# Tuning a minibinder against a bacterial HIT domain-containing protein

The starting design is a 64-residue minibinder with three helices, two of which lie against its target, a bacterial HIT domain-containing protein.

Target sequence: MTDCIFCKIAAREIPSEIIYEDETHVAFLDINPTTEGMTVVVTKEHYDSDFYSNNNEIVTAAITAAQNIAELLKVKLGCERVLTRIEGLEVNHLHIKLYPFYTNPGIPSVEEIKEIADKIRS

Starting binder: SRERRERRREELKKEILDLLVEMRRRGKELAEIYRATAVYFRALERGTLEAFEEAYEYLRALLQ

Predicted starting complex, target first:
């Protein structure tokens, strides 16, 4: 899989609002969000999107990164909790989607995504 | 045929990714690139050849 949008986003070949990065993972705001701060957590290396078919170390590191990012979202956005989905049916690159939950939610526009990212980064 | 349609979908995915990379190389505004990226993600959600054809034509027009 040499042509993967998540690989290109992680490599900065396609721009996104990156809100978290460590040695092995990158997280960026979903460009088609269903909730404010909806986030995609991806591995920097290309691993199969069938999450539990991956080595235990890869799975554990991804969940750990997602947990750290969920706490960042909760602190910075003030959501009540963060919901998690692992599907991987659309893009074959290991990823976790995080959904901040609010009692009174709004759906951000594309133009608002940078402002939300700035809030998380602050 | 089914194989031909599947092969064409994969070709279009690659072409669209190349167009998105080209938008960044040309210094297009971020909002425009984000909207184009969102179009591609919606095509991935639909998963049909027609969805990728529509996305491809949209992106190609942005670069013409």
């Amino acid at each position: 899989m040499t042509d993967c949008i998540f690989c290109k986003i992680a490599a900065r070949e396609i721009p996104s609002e990156i809100i978290y990065e460590d040695e092995t993972h990158v997280a960026f705001l979903d460009i088609n969000p269903t909730t404010e701060g909806m986030t995609v957590v991806v591995t920097k290396e290309h691993y199969d999107s069938d999450f539990y078919s991956n080595n235990n170390e890869i799975v554990t590191a991804a969940i750990t990164a997602a947990q750290n990012i969920a706490e960042l979202l909760k602190v910075k956005l003030g959501c009540e909790r963060v919901l998690t989905r692992i599907e991987g049916l659309e893009v074959n690159h290991l990823h976790i989607k995080l959904y901040p939950f609010y009692t009174n939610p709004g759906i951000p526009s594309v133009e608002e995504i940078k402002e939300i990212a700035d809030k998380i980064r602050s | 045929s089914r194989e031909r349609r599947e092969r064409r979908r994969e070709e279009l995915k690659k072409e669209i990714l190349d167009l998105l990379v080209e938008m960044r190389r040309r210094g297009k505004e971020l909002a425009e690139i984000y909207r184009a990226t969102a179009v591609y993600f919606r095509a991935l959600e639909r998963g049909t050849l027609e969805a990728f054809e529509e996305a491809y034509e949209y992106l190609r027009a942005l670069l013409q």

Binder helix 1 runs along the target's N-terminal region, from D3 to P15. Helix 2 covers target I5, F6, P15 and I31, and makes polar contacts with target E17, N32 and E111.

All structures and binding effects here are computed predictions, not laboratory measurements. Each round mutates the running best, and its mutations carry forward only if the variant ranks higher.

## Round 1: V21R

Problem: Binder V21, on helix 1, rests against target K8 and I14. In which direction does V21R push predicted binding?

Solution: Sharply downward. The variant has no reliable bound structure. A long, charged arginine probably fits poorly between a hydrophobic isoleucine and a positive lysine.

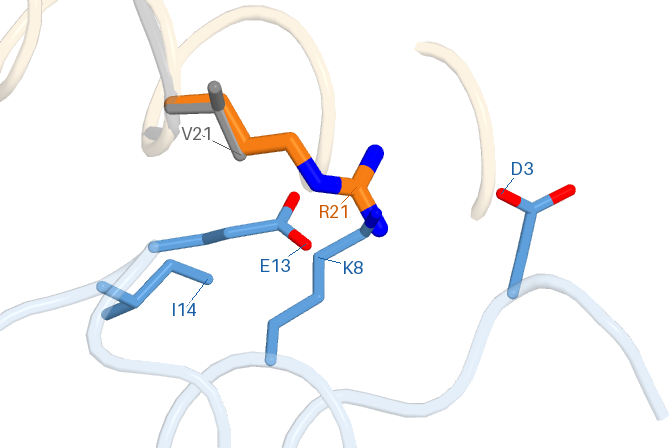
V21R overlaid on the earlier pose, with the old side chain gray, the new one orange, and target D3, K8, E13 and I14 blue. Dashes in these pictures mark polar contacts in a single prediction; the text counts only contacts that most of the models share.

## Round 2: V21E, R35H and T37K

Problem: Binder V21 meets target K8 and I14, binder R35 touches target V110 and salt-bridges to E111, and binder T37 grazes target I5, I14 and I31. Is binding predicted to improve with V21E, R35H and T37K?

Solution: No, it is far worse, and the binder cannot be placed with confidence. Burying new charges is a plausible cause, though the mutations cannot be judged separately.

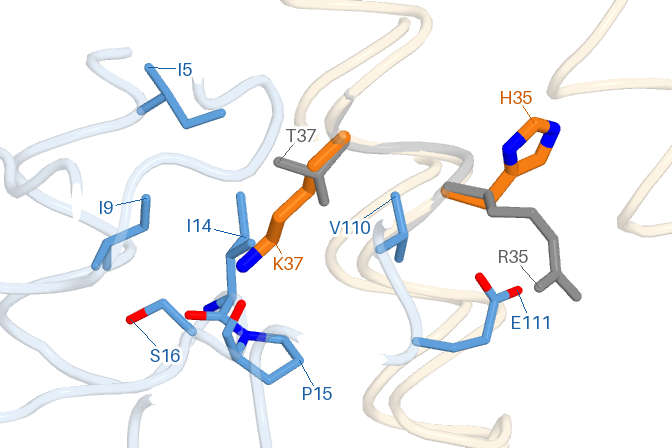
R35H and T37K overlaid on the earlier pose, near target I5, I14, V110 and E111.

## Round 3: R24H

Problem: Binder R24 hydrogen-bonds to the backbone of target R12 and lies along E13, I14 and P15. In your view, does R24H make the binder stick better?

Solution: Yes, predicted binding improves, and R24H joins the running best. The histidine keeps only target P15, so the contacts do not explain the gain.

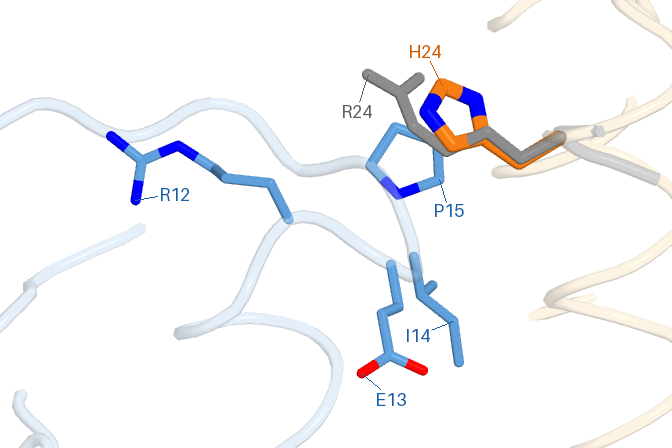
R24H beside target R12, E13, I14 and P15.

## Round 4: L20V and A31V

Problem: Binder L20 leans on target I14, while binder A31 brushes target V110. Which way do L20V and A31V move modelled binding?

Solution: Downward. Binder V20 still reaches target I14, and binder V31 skims target V110 and E111, but binder E45 leaves target E90. The shorter side chain at position 20 may fill its space less well, although either mutation could be responsible.

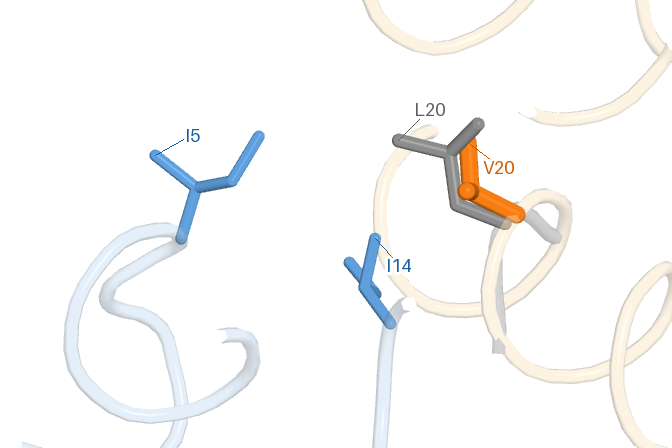
L20V next to target I5 and I14.

## Round 5: L20K, R42Q and E45L

Problem: Binder L20 contacts target I14, binder R42 hydrogen-bonds to target N32, and binder E45 sits against target E90. Do L20K, R42Q and E45L give better predicted binding?

Solution: No, much worse. No trustworthy pose emerges. Lysine's charge against hydrophobic target I14 is one suspect, and losing the arginine may add to the cost.

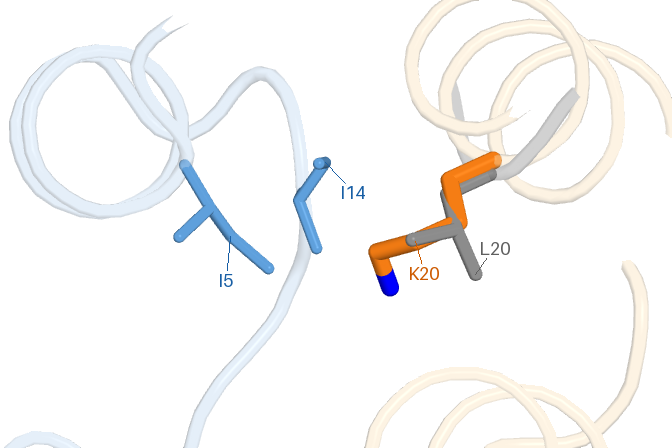
L20K overlaid on the earlier pose, near target I5 and I14.

## Round 6: L17F

Problem: Binder L17, on helix 1, nestles among target D3, C4, I5 and K8. Would you expect L17F to tighten the grip?

Solution: Computed binding gets far worse. Phenylalanine keeps the same neighbours, but binder V21 loses target K8, and binder D18 approaches the similarly negative target D3. The bulky ring seems to nudge the helix out of position.

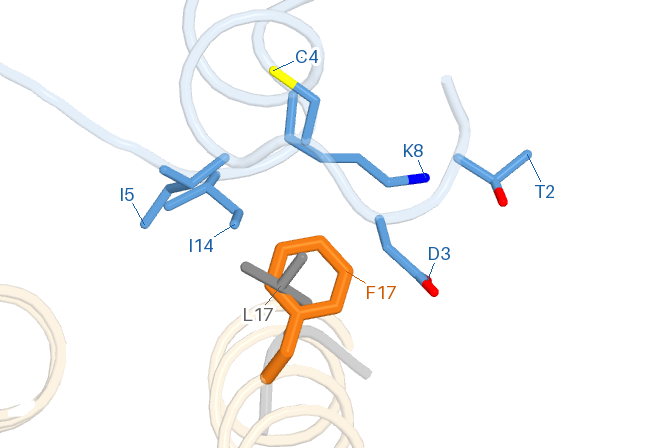
L17F among target D3, C4, I5 and K8.

## Round 7: L19Q

Problem: Binder L19 sits on helix 1 without lasting target contact. In which direction does L19Q push predicted binding?

Solution: Nowhere much. Glutamine also stays clear of the target, which likely explains why a polar replacement is tolerated.

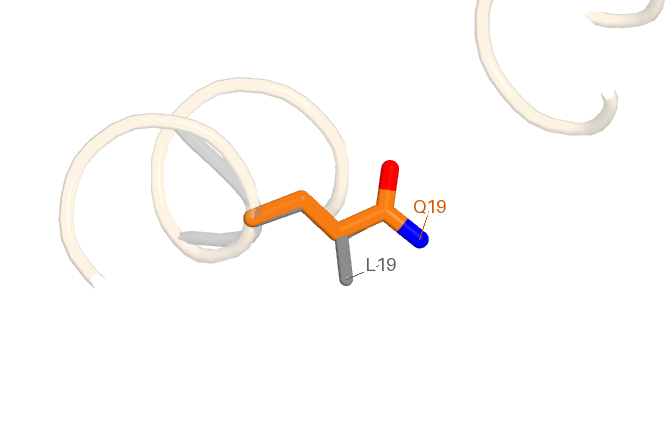
L19Q, with no target residue close enough to draw.

## Round 8: L20I, Y34W and R42Q

Problem: Binder Y34 spans target P15, S16, E17, I31 and V110, hydrogen-bonding to E17. Binder L20 and R42 engage target I14 and N32, respectively. Is modelled binding better with L20I, Y34W and R42Q?

Solution: No, worse. Binder I20 retains target I14, while tryptophan moves the hydrogen bond from target E17 to the P15 backbone. Neither Q42 nor A38 of the binder bonds to target N32. These polar losses may explain the decline.

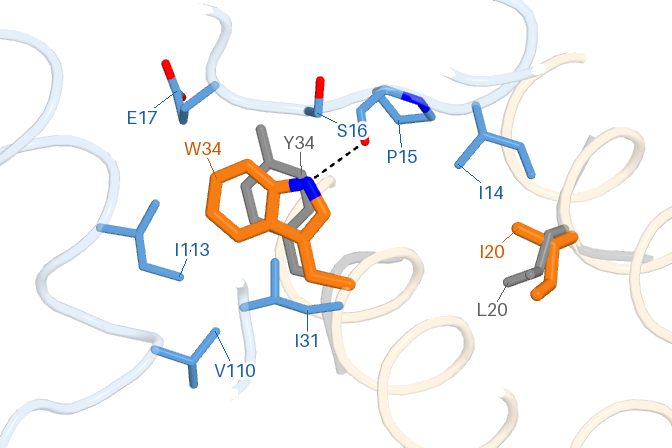
Y34W and L20I with target I14, P15, E17, I31, V110 and I113.

## Round 9: K14Y and R35N

Problem: Binder K14 touches target D3, and binder R35 rests on target V110 while pairing with E111. What is your guess: do K14Y and R35N help the binder stick?

Solution: No, predicted binding weakens. Tyrosine still meets target D3, but binder L17 no longer does, and asparagine only grazes target V110. The missing salt bridge is a likely contributor, though it is not tested alone.

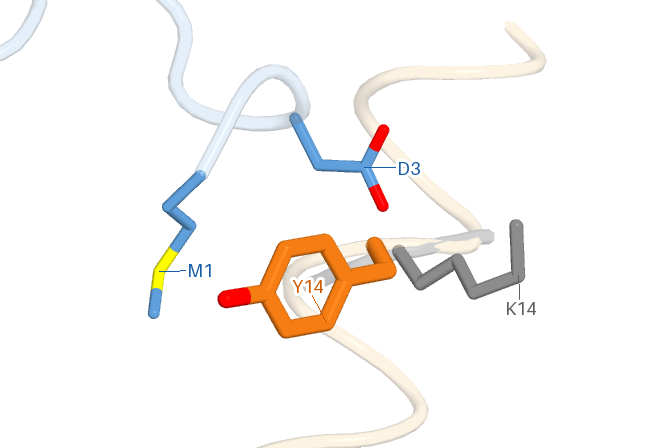
K14Y beside target M1 and D3.

## Round 10: Y34W

Problem: Binder Y34, on helix 2, hydrogen-bonds to target E17 amid P15, S16, I31 and V110. Where does Y34W alone send computed binding?

Solution: Downward. Tryptophan reaches target I113 and bonds to the P15 backbone, but gives up the E17 bond. Binder A38 and R42 also lose their hydrogen bonds to target N32. The larger ring, which lacks tyrosine's hydroxyl, apparently disturbs the fit farther along the helix.

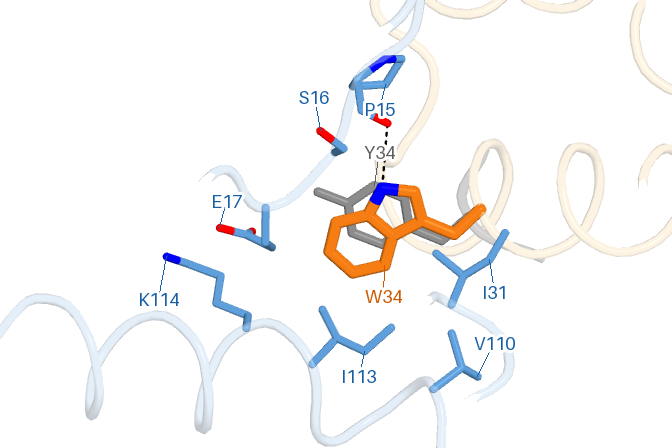
Y34W among target P15, S16, E17, I31, V110 and I113.

## Round 11: L20V, I33L and R42L

Problem: Binder L20 and I33 lie against target I14 and P15, respectively, and binder R42 bonds to target N32. Does predicted binding benefit from L20V, I33L and R42L?

Solution: No, it falls a long way. Both hydrophobic contacts survive, but binder L42 cannot replace arginine's hydrogen bond. Binder Y34, A38 and E45 also lose their respective links to target V110, N32 and E90. Several losses probably add up.

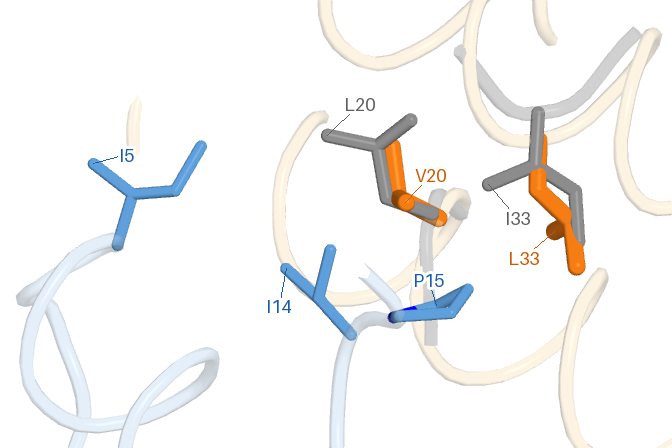
L20V and I33L against target I5, I14 and P15.

## Round 12: A31T

Problem: Binder A31, on helix 2, only just reaches target V110. Do you think A31T improves the hold?

Solution: No, modelled binding stays roughly where it was. Threonine makes the same glancing contact, suggesting spare room here.

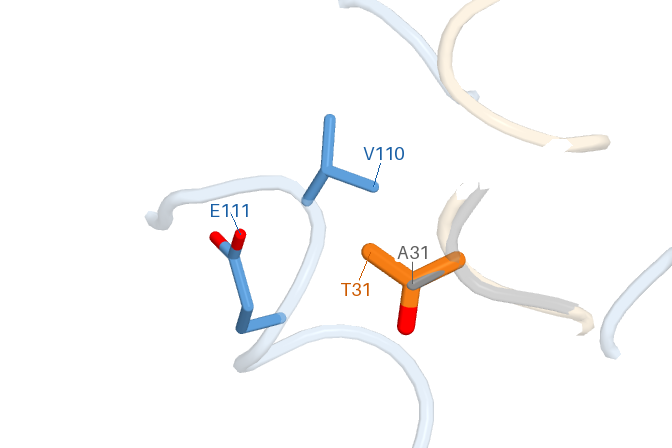
A31T near target V110 and E111.

## Round 13: A31L and F41M

Problem: Binder A31 brushes target V110, and binder F41 covers target I5, F6 and I31. In which direction do A31L and F41M push predicted binding?

Solution: Upward, so both join R24H in the running best. Leucine reaches target E111, while methionine keeps target I5 and F6. Binder Y34 trades target V110 for I113, and binder R35 and R42 settle against target E111 and N32, respectively. Leucine's reach, methionine's flexibility or both may seat helix 2 better.

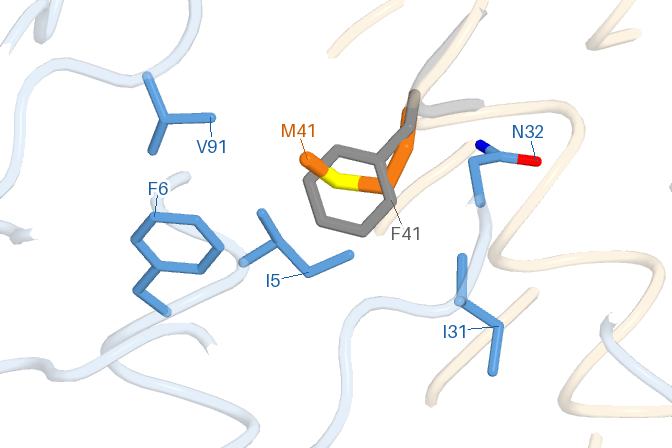
F41M beside target I5, F6, I31, N32 and V91.

## Round 14: L19N and K28I

Problem: Neither binder L19 nor K28, in the loop after helix 1, consistently touches the target. Is computed binding better with L19N and K28I?

Solution: No, about the same. Binder R35 packs less closely with target E111, but both new residues remain outside the interface, presumably limiting their effect.

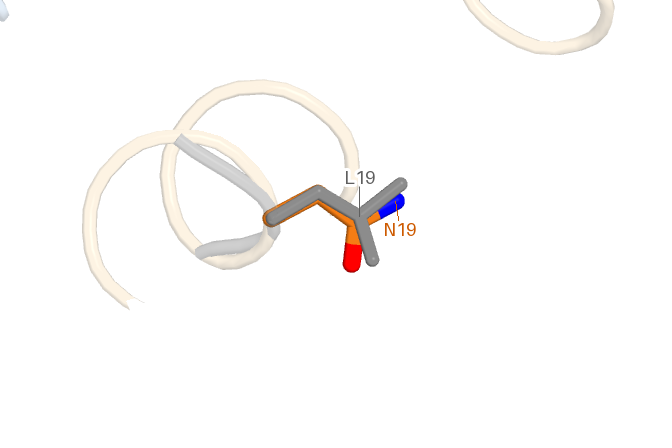
L19N, with no target residue near enough to show.

## Round 15: K28I

Problem: Binder K28 has no regular partner on the target. Would you say K28I alone makes the binder stick better?

Solution: No, predicted binding hardly moves. Isoleucine finds no partner either, and the packing again lost between binder R35 and target E111 seems to matter little.

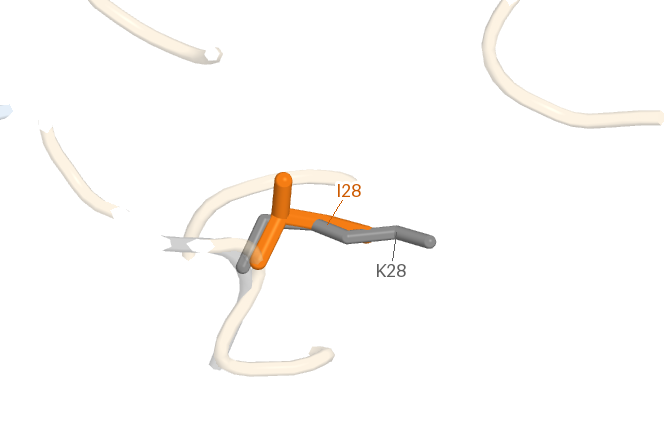
K28I, with no target residue within drawing range.

## Round 16: K14H and H24Y

Problem: Binder K14 touches target D3, and binder H24 rests on target P15. Which way do K14H and H24Y shift modelled binding?

Solution: It more or less stays put. Binder H14 only skims target D3, while tyrosine meets target E13 as well as P15. The effects may be small, or they may cancel.

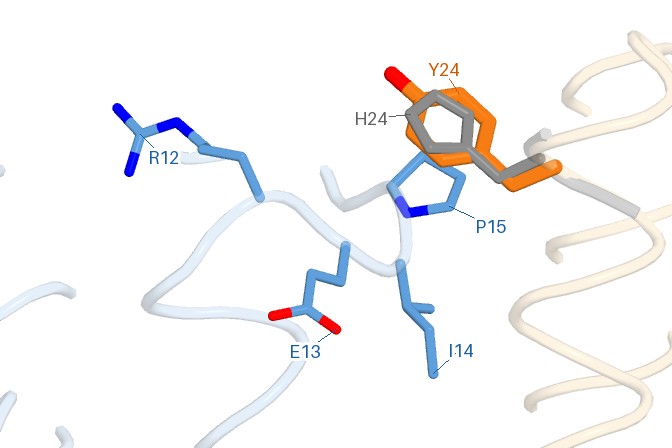
H24Y beside target R12, E13, I14 and P15.

## Round 17: R9I, K28I and L59A

Problem: Binder R9 on helix 1, K28 in the loop and L59 on helix 3 all lack persistent target contacts. Is binding predicted to be better with R9I, K28I and L59A?

Solution: Yes, better, and all three enter the running best. None engages the target, yet binder V21 gains target E13 and binder L31 gains target V110, while binder R35 packs less with target E111. A subtle shift of the helices is possible, but the contacts give no direct explanation. K28I alone was neutral, so at least one other mutation appears necessary.

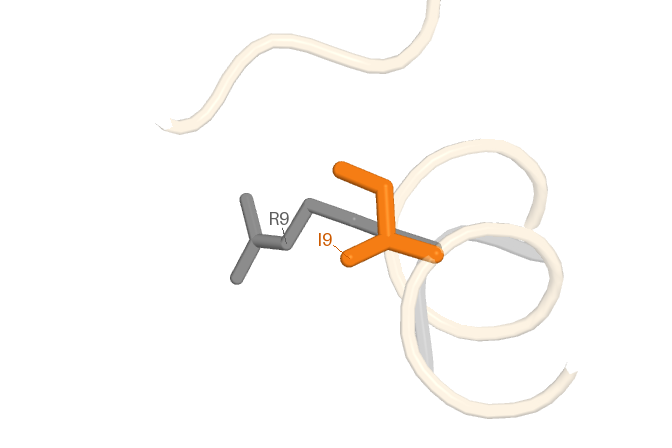
R9I, with no target residue close enough to appear.

## Round 18: H24F

Problem: Binder H24 sits against target P15. In your view, does H24F strengthen the hold?

Solution: No, predicted binding is about level, so histidine stays. Like tyrosine, phenylalanine keeps target P15 and adds E13, suggesting that several kinds of ring serve similarly here.

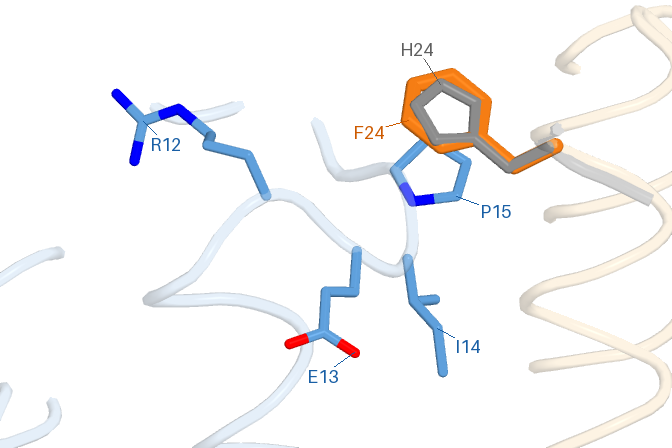
H24F beside target R12, E13, I14 and P15.

## The overall best: R9I, R24H, K28I, A31L, F41M and L59A

The round 17 design ranks far above the start in predicted binding, and its interface is modelled with confidence.

Final binder: SRERRERRIEELKKEILDLLVEMHRRGIELLEIYRATAVYMRALERGTLEAFEEAYEYARALLQ

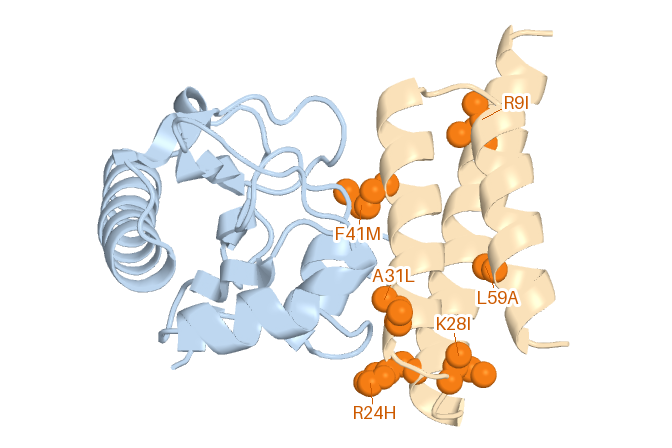
The whole final complex, with the target pale blue, the binder pale orange and side chains that differ from the start as orange spheres.

## What this target wants from a binder

On binder helix 1, the predictions favor aliphatic side chains of matching size: L17 against target D3, C4, I5 and K8, and L20 and V21 over target I14. Binder position 24, beside target P15, does better with histidine than arginine, and other aromatic rings fare similarly.

On helix 2, they favor hydrophobic packing alongside specific polar links. Binder Y34 hydrogen-bonds to target E17, binder R35 pairs with target E111, and binder R42 and the A38 backbone bond to target N32. Around these, binder L30 and I33 cover target P15, binder T37 and A38 cover target I31, and binder Y40 meets target I5. Leucine at 31 and methionine at 41 are favored as a pair.

The predictions argue against larger rings at binder positions 17 and 34, and against arginine at 21. Evidence from combined mutations also cautions against other charges at 20, 21 and 37, and against replacing L20, R35 or R42. Positions away from the interface are more forgiving, and changing several together can still improve predicted binding.